Engineer: The target is the cellulose/chitin binding protein BQ2027_MB2009 from Mycobacterium bovis, possibly a single domain of it: ATARATLSVTSTWQTGFIARFTITNSSTAPLTDWKLEFDLPAGESVLHTWNSTVARSGTHYVLSPANWNRIIAPGGSATGGLRGGLTGSYSPPSSCLLNGQYPCT

The starting binder is a nanobody: EVQLVESGGGLVQPGGSLTLSCAASGSTSGIDFMAWYRQAPGKKRELVAGINKKGDTDYMDSVKGRFTISRDNAKNSVYLQMNSLRAEDTAVYYCAAITSLRTRFVIYWGQGTLVTVSS

Here is the predicted structure of the unmutated complex.
Amino acid sequence: ATARATLSVTSTWQTGFIARFTITNSSTAPLTDWKLEFDLPAGESVLHTWNSTVARSGTHYVLSPANWNRIIAPGGSATGGLRGGLTGSYSPPSSCLLNGQYPCT
Amino acid sequence: EVQLVESGGGLVQPGGSLTLSCAASGSTSGIDFMAWYRQAPGKKRELVAGINKKGDTDYMDSVKGRFTISRDNAKNSVYLQMNSLRAEDTAVYYCAAITSLRTRFVIYWGQGTLVTVSS
Repeated sequence: ATARATLSVTSTWQTGFIARFTITNSSTAPLTDWKLEFDLPAGESVLHTWNSTVARSGTHYVLSPANWNRIIAPGGSATGGLRGGLTGSYSPPSSCLLNGQYPCT
Repeated sequence: EVQLVESGGGLVQPGGSLTLSCAASGSTSGIDFMAWYRQAPGKKRELVAGINKKGDTDYMDSVKGRFTISRDNAKNSVYLQMNSLRAEDTAVYYCAAITSLRTRFVIYWGQGTLVTVSS
């Protein structure tokens, strides 16, 4: 694949979680203006992001680049994270897509 | 780079109190979230309490009402006041800090400080 993303939880507790994302450009051209989108279950939310901005529509979230990682060089990657709110049991994000096209791995 | 130095661990009787301290040094301007984690023998490391730059706190259920996390942003330090200690609180306690410095997302860990609750 020419690009891919991972989104994985690093820790959970009763009222929150922290997750890490990595966007990797395996192509020979710069990857610009990436976006990473996913759904969270009703008891989960994004309270803060690192190295991205976030937009929410219902249970759907879209992470957009920060100014400094908007362009990912060929062979390069960008990493960041989010802190989420949690009520009830933790379930991982679903429907995770990079640039509306590549399922997260 | 961020270095975290914990202090304040020790041996304490059930019902006793301890204060843990963690000082962050180095490239601290990007630190938003600081936390105390703990790890008992044979168990996974778990978050005990966390605090963001604004002072909003979060606690695991079993320590609510007994532990208080606080933060001094000017000193880049975080503290855990542990009251009414129980045997199940015995663990190595680790300070953690989350930073995002330009293109990097990094979780820094201290070396840990042992808390033993025993009569």

Where do they meet?

Analyst: Mostly across the target's strands. Numbering each chain sequentially, without an antibody scheme, the binder's CDR1 and CDR3 loops cover target I18 and W50, with CDR3 extending to target R20, N51 and W68. CDR2 and the framework meet target S11, W13, Q14 and T15. These complexes are computed models, and every binding outcome is a prediction drawn from them, not a measurement.

Engineer: Each trial is compared with the incumbent, the best design so far. In CDR1, F33 rests against target I18, W50 and R83. Is predicted binding worse or better with F33->Y?

Analyst: Neither; it is about unchanged, so the starting design stays. Tyrosine keeps target I18 and R83 but loses W50, and some contacts elsewhere drop away at no apparent cost.

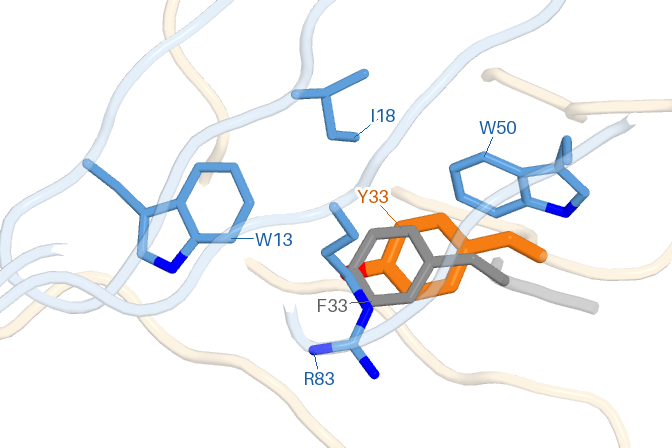
F33->Y beside target I18, W50 and R83, with the old side chain gray, the new one orange and target residues blue. Each close-up shows one of several predicted models, with close polar atoms joined by dashes; a bond that most other predictions lack is treated as absent in the text.

Engineer: D58 in CDR2 hydrogen-bonds to target W13 and T15. Tell me if D58->N compromises binding.

Analyst: Yes, predicted binding is compromised, and aspartate stays. The model finds no reliable placement for this binder. Asparagine is similar in size but neutral, suggesting that the carboxylate matters.

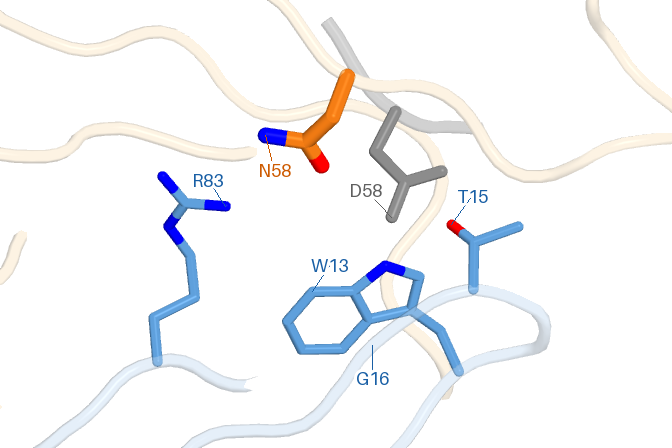
D58->N with target W13, T15 and R83.

Engineer: R104 in CDR3 has a backbone hydrogen bond with target N51. Is complex formation favoured or disfavoured by R104->Y?

Analyst: Neither; predicted formation is roughly unaffected, and the incumbent holds. The arginine side chain may be dispensable, though the new complex is too uncertain to interpret.

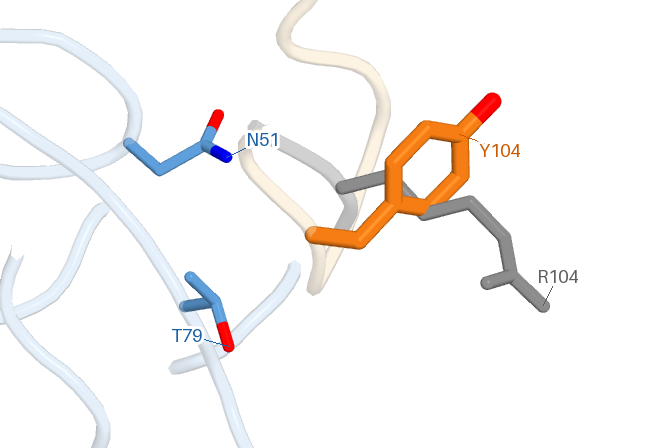
R104->Y with target N51 and T79.

Engineer: S100 in CDR3 lies against target W50. Is binding worse or better with S100->F?

Analyst: Worse in the prediction, so it is dropped. No dependable arrangement emerges; a phenyl ring may be too bulky beside that tryptophan.

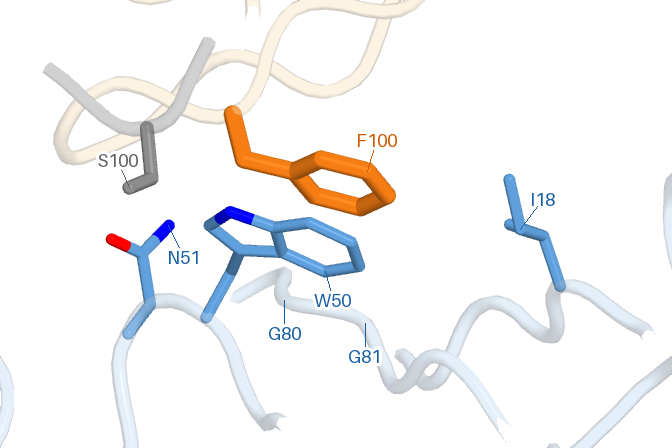
S100->F with target I18, W50 and N51.

Engineer: N52 in CDR2 only grazes target R83. Tell me if N52->L compromises binding.

Analyst: It doesn't; it slightly strengthens predicted binding and joins the incumbent. Leucine settles against target H48, probably offering that ring a better nonpolar surface than the amide does.

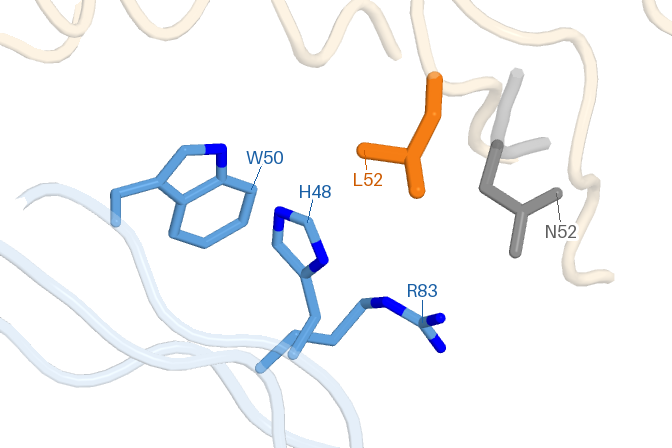
N52->L with target H48, W50 and R83.

Engineer: L101 in CDR3 hardly reaches target N51. Is complex formation favoured or disfavoured by L101->G?

Analyst: Favoured, the model predicts, and glycine is carried forward. Backbone hydrogen bonds with target N51 and W68 shift from binder R102 to G101. Binder F105 gains one with target T79, while binder F33 leaves target R83. Glycine's flexibility plausibly lets the loop sit more comfortably.

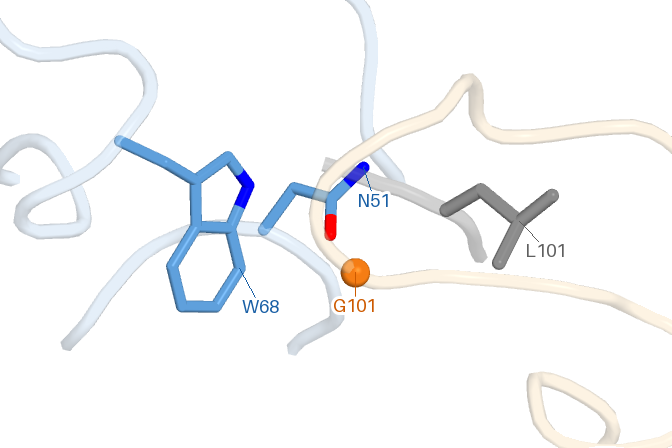
L101->G with target N51 and W68.

Engineer: Binder D58 now forms a salt bridge with target R83, binder S100 touches target W50, and binder R104 skims target N51, S77 and T79. Is binding worse or better with D58->Y/S100->R/R104->N?

Analyst: Far worse, as predicted, so none is kept. There is no trustworthy geometry to inspect. Losing the carboxylate and crowding position 100 would fit earlier trials, but their effects cannot be separated.

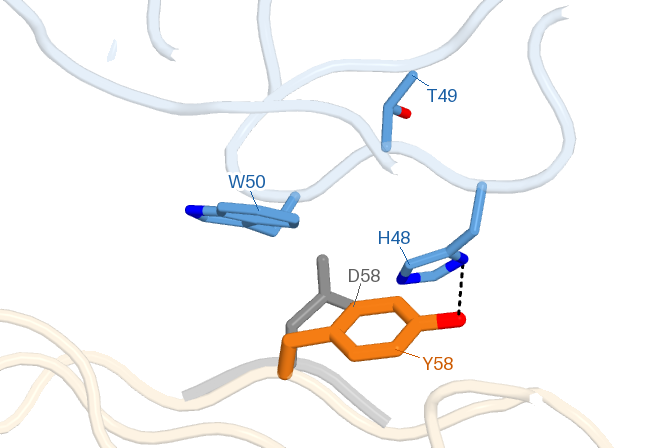
D58->Y with target H48, T49 and W50, the old binder laid onto the new pose.

Engineer: The incumbent's F33 contacts target I18 and W50. Tell me if F33->Y compromises binding in this setting.

Analyst: No, predicted binding is intact but about level, so phenylalanine stays. Tyrosine keeps only target W50. Gains elsewhere, including binder Y37 and E46 against target W13, may offset losses such as binder L52 against target H48.

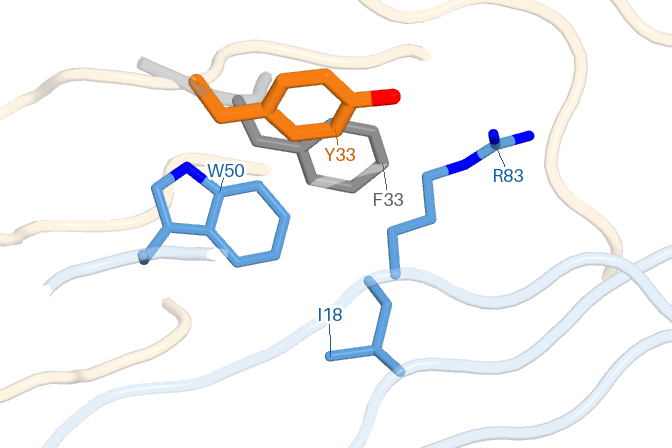
F33->Y with target I18, W50 and R83.

Engineer: In CDR3, S100 touches target W50, T103 has no consistent partner, and I107 rests on target T10. Is complex formation favoured or disfavoured by S100->V/T103->F/I107->W?

Analyst: Strongly favoured in the prediction, and all three enter the incumbent. Valine stays on target W50, and phenylalanine just brushes target S77 and T79. Tryptophan hydrogen-bonds to target T10 and covers T10, S11 and I18. Binder F105 also reaches target I18, although some contacts go, including binder D58's salt bridge. The broad indole ring with its hydrogen-bond donor looks useful, but this trial isolates no single substitution.

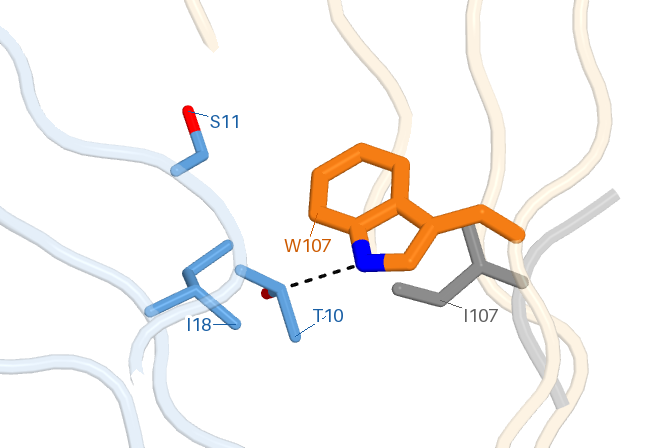
I107->W with target T10, S11 and I18.

Engineer: K54 in CDR2 leans on target H48. Is binding worse or better with K54->H?

Analyst: Predicted binding is worse, so lysine remains. Histidine finds no lasting contact, perhaps because it lacks lysine's reach. Binder F105 and W107 also lose some packing, though binder D58 regains its salt bridge.

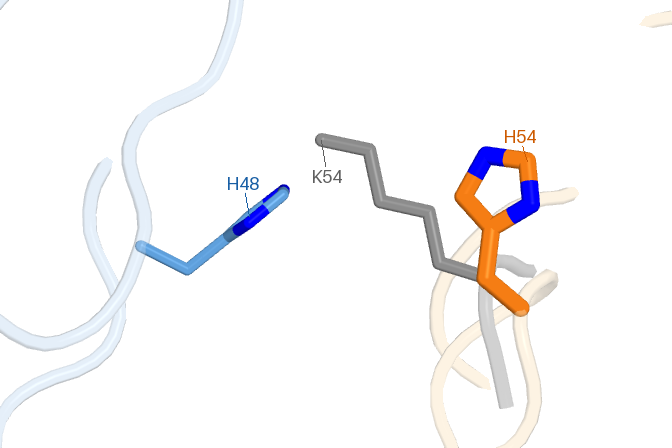
K54->H with target H48.

Engineer: Binder D58 hydrogen-bonds to target W13 and T15, binder V100 meets target W50, and binder W107 spans target T10, S11 and I18. Tell me if D58->Q/V100->L/W107->Y compromises binding.

Analyst: Yes, severely, according to the prediction, and the incumbent stands. Glutamine lies against target W13 and R83, hydrogen-bonding to R83 and the T15 backbone. Leucine keeps target W50, while tyrosine retains only target I18. Losing the hold on target T10 may contribute, but the substitutions are confounded. New polar contacts elsewhere don't rescue the design.

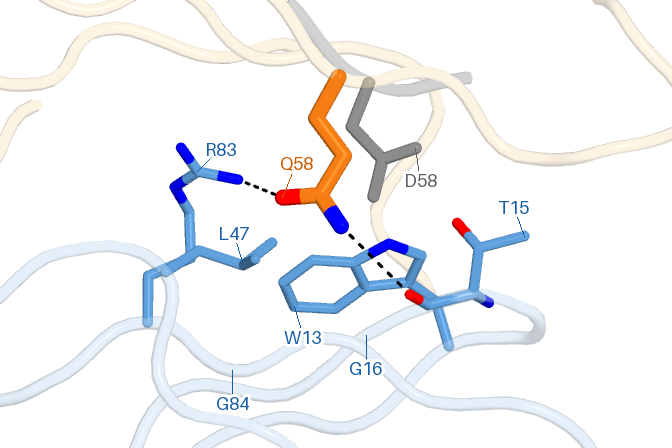
D58->Q with target W13, T15 and R83.

Engineer: Y59 in CDR2 grazes target T15. In CDR3, R102 lies on target W68, and F105 covers target I18, R20, W50, G80 and G81. Is complex formation favoured or disfavoured by Y59->Q/R102->L/F105->N?

Analyst: Heavily disfavoured in the model, and all are discarded. The binder has no convincing placement. I suspect the loss of its F105, since glycines in a strand leave room for a flat ring that asparagine would fill poorly, but the other substitutions may share the blame.

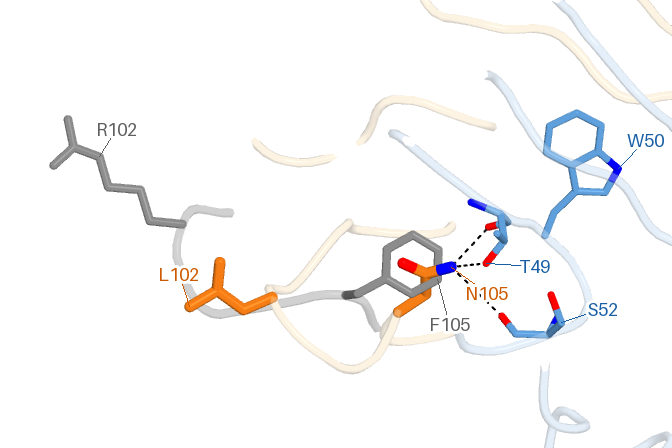
F105->N/R102->L with target T49, W50 and S52, the old binder laid onto the new pose.

Engineer: D56 in CDR2 has only glancing contact with target R83. Is binding worse or better with D56->Y?

Analyst: Worse, as computed, so aspartate stays. Tyrosine's contact with that arginine is equally marginal, so the contacts don't explain the result. Losing a negative charge nearby is one possibility.

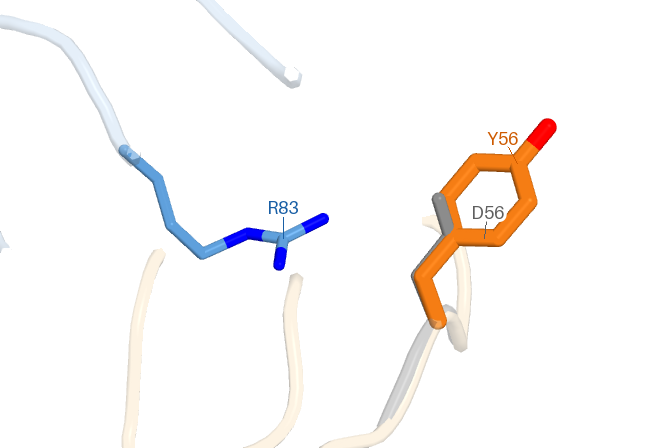
D56->Y with target R83.

Engineer: Binder W107 hydrogen-bonds to target T10 and also covers S11 and I18. Tell me if W107->E compromises binding.

Analyst: Yes, expected binding weakens, and tryptophan is retained. Glutamate scarcely reaches target T10, and a new salt bridge between binder D56 and target R83 doesn't compensate. This single substitution supports a role for the large ring.

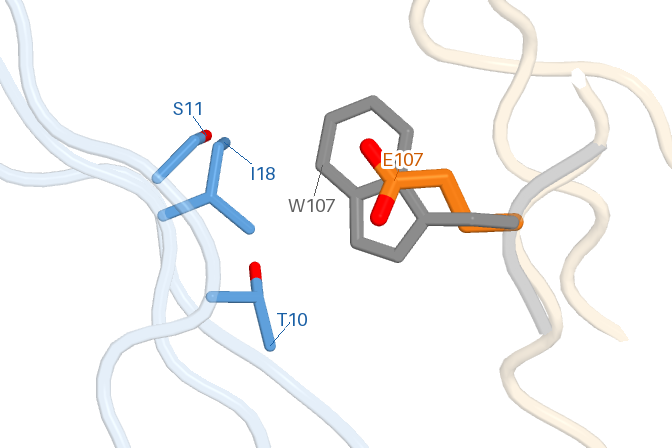
W107->E with target T10, S11 and I18.

Engineer: Binder F33 again touches target I18, W50 and R83. Is complex formation favoured or disfavoured by F33->Y on this incumbent?

Analyst: Slightly favoured in the prediction, so tyrosine is adopted. It contacts only target I18. Binder D58 trades its hydrogen bonds for packing against target W13 and a salt bridge with target R83, while binder W107 leaves target S11. The small gain may be indirect and depend on context, since the same substitution is neutral in earlier designs.

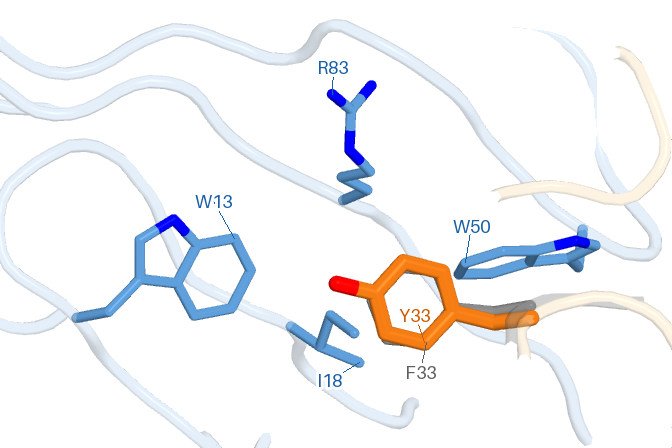
F33->Y with target W13, I18, W50 and R83.

Engineer: With binder D58 against target W13 and paired with target R83, is binding worse or better with D58->V?

Analyst: Predicted binding is worse, and aspartate stays. Valine touches both target residues but cannot form the salt bridge, and binder F103's new contacts with target A78 and T79 don't make up for it. As with asparagine, the missing carboxylate is the likely cause.

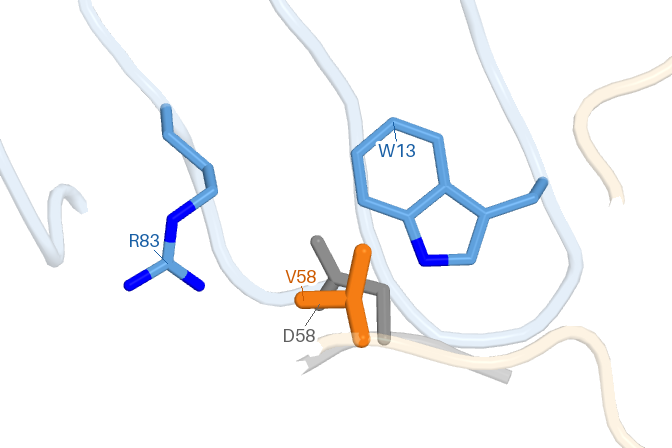
D58->V with target W13 and R83.

Engineer: Which design is best overall?

Analyst: The one carrying F33->Y/N52->L/S100->V/L101->G/T103->F/I107->W. It is predicted to bind far better than the start, with a confidently modelled interface: EVQLVESGGGLVQPGGSLTLSCAASGSTSGIDYMAWYRQAPGKKRELVAGILKKGDTDYMDSVKGRFTISRDNAKNSVYLQMNSLRAEDTAVYYCAAITVGRFRFVWYWGQGTLVTVSS

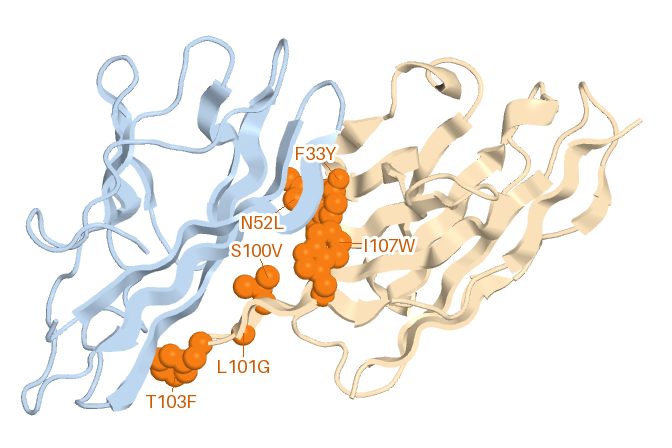
The final complex, with the target pale blue, the binder pale orange and side chains that differ from the start as orange spheres.

Engineer: What does this target want from a binder?

Analyst: The predictions favour nonpolar and aromatic cover over its strands: binder F105 over target R20, W50, G80 and G81, binder W107 on target T10 and I18, and binder L52 against target H48, W50 and R83. Binder I98 and an aromatic residue at 33 also meet target I18, with tyrosine only narrowly preferred, in one setting.

They also favour glycine at binder 101, where the loop's backbone bonds with target N51 and W68, and aspartate at binder 58 near target W13 and R83. A compact side chain appears to suit binder 100, although V100 and F103 are supported only together with W107.

The models argue against neutralising binder D58, adding a bulky ring at 100, or replacing W107 with glutamate. They likewise disfavour histidine at binder 54, tyrosine at 56 and, less certainly, a small polar residue at 105.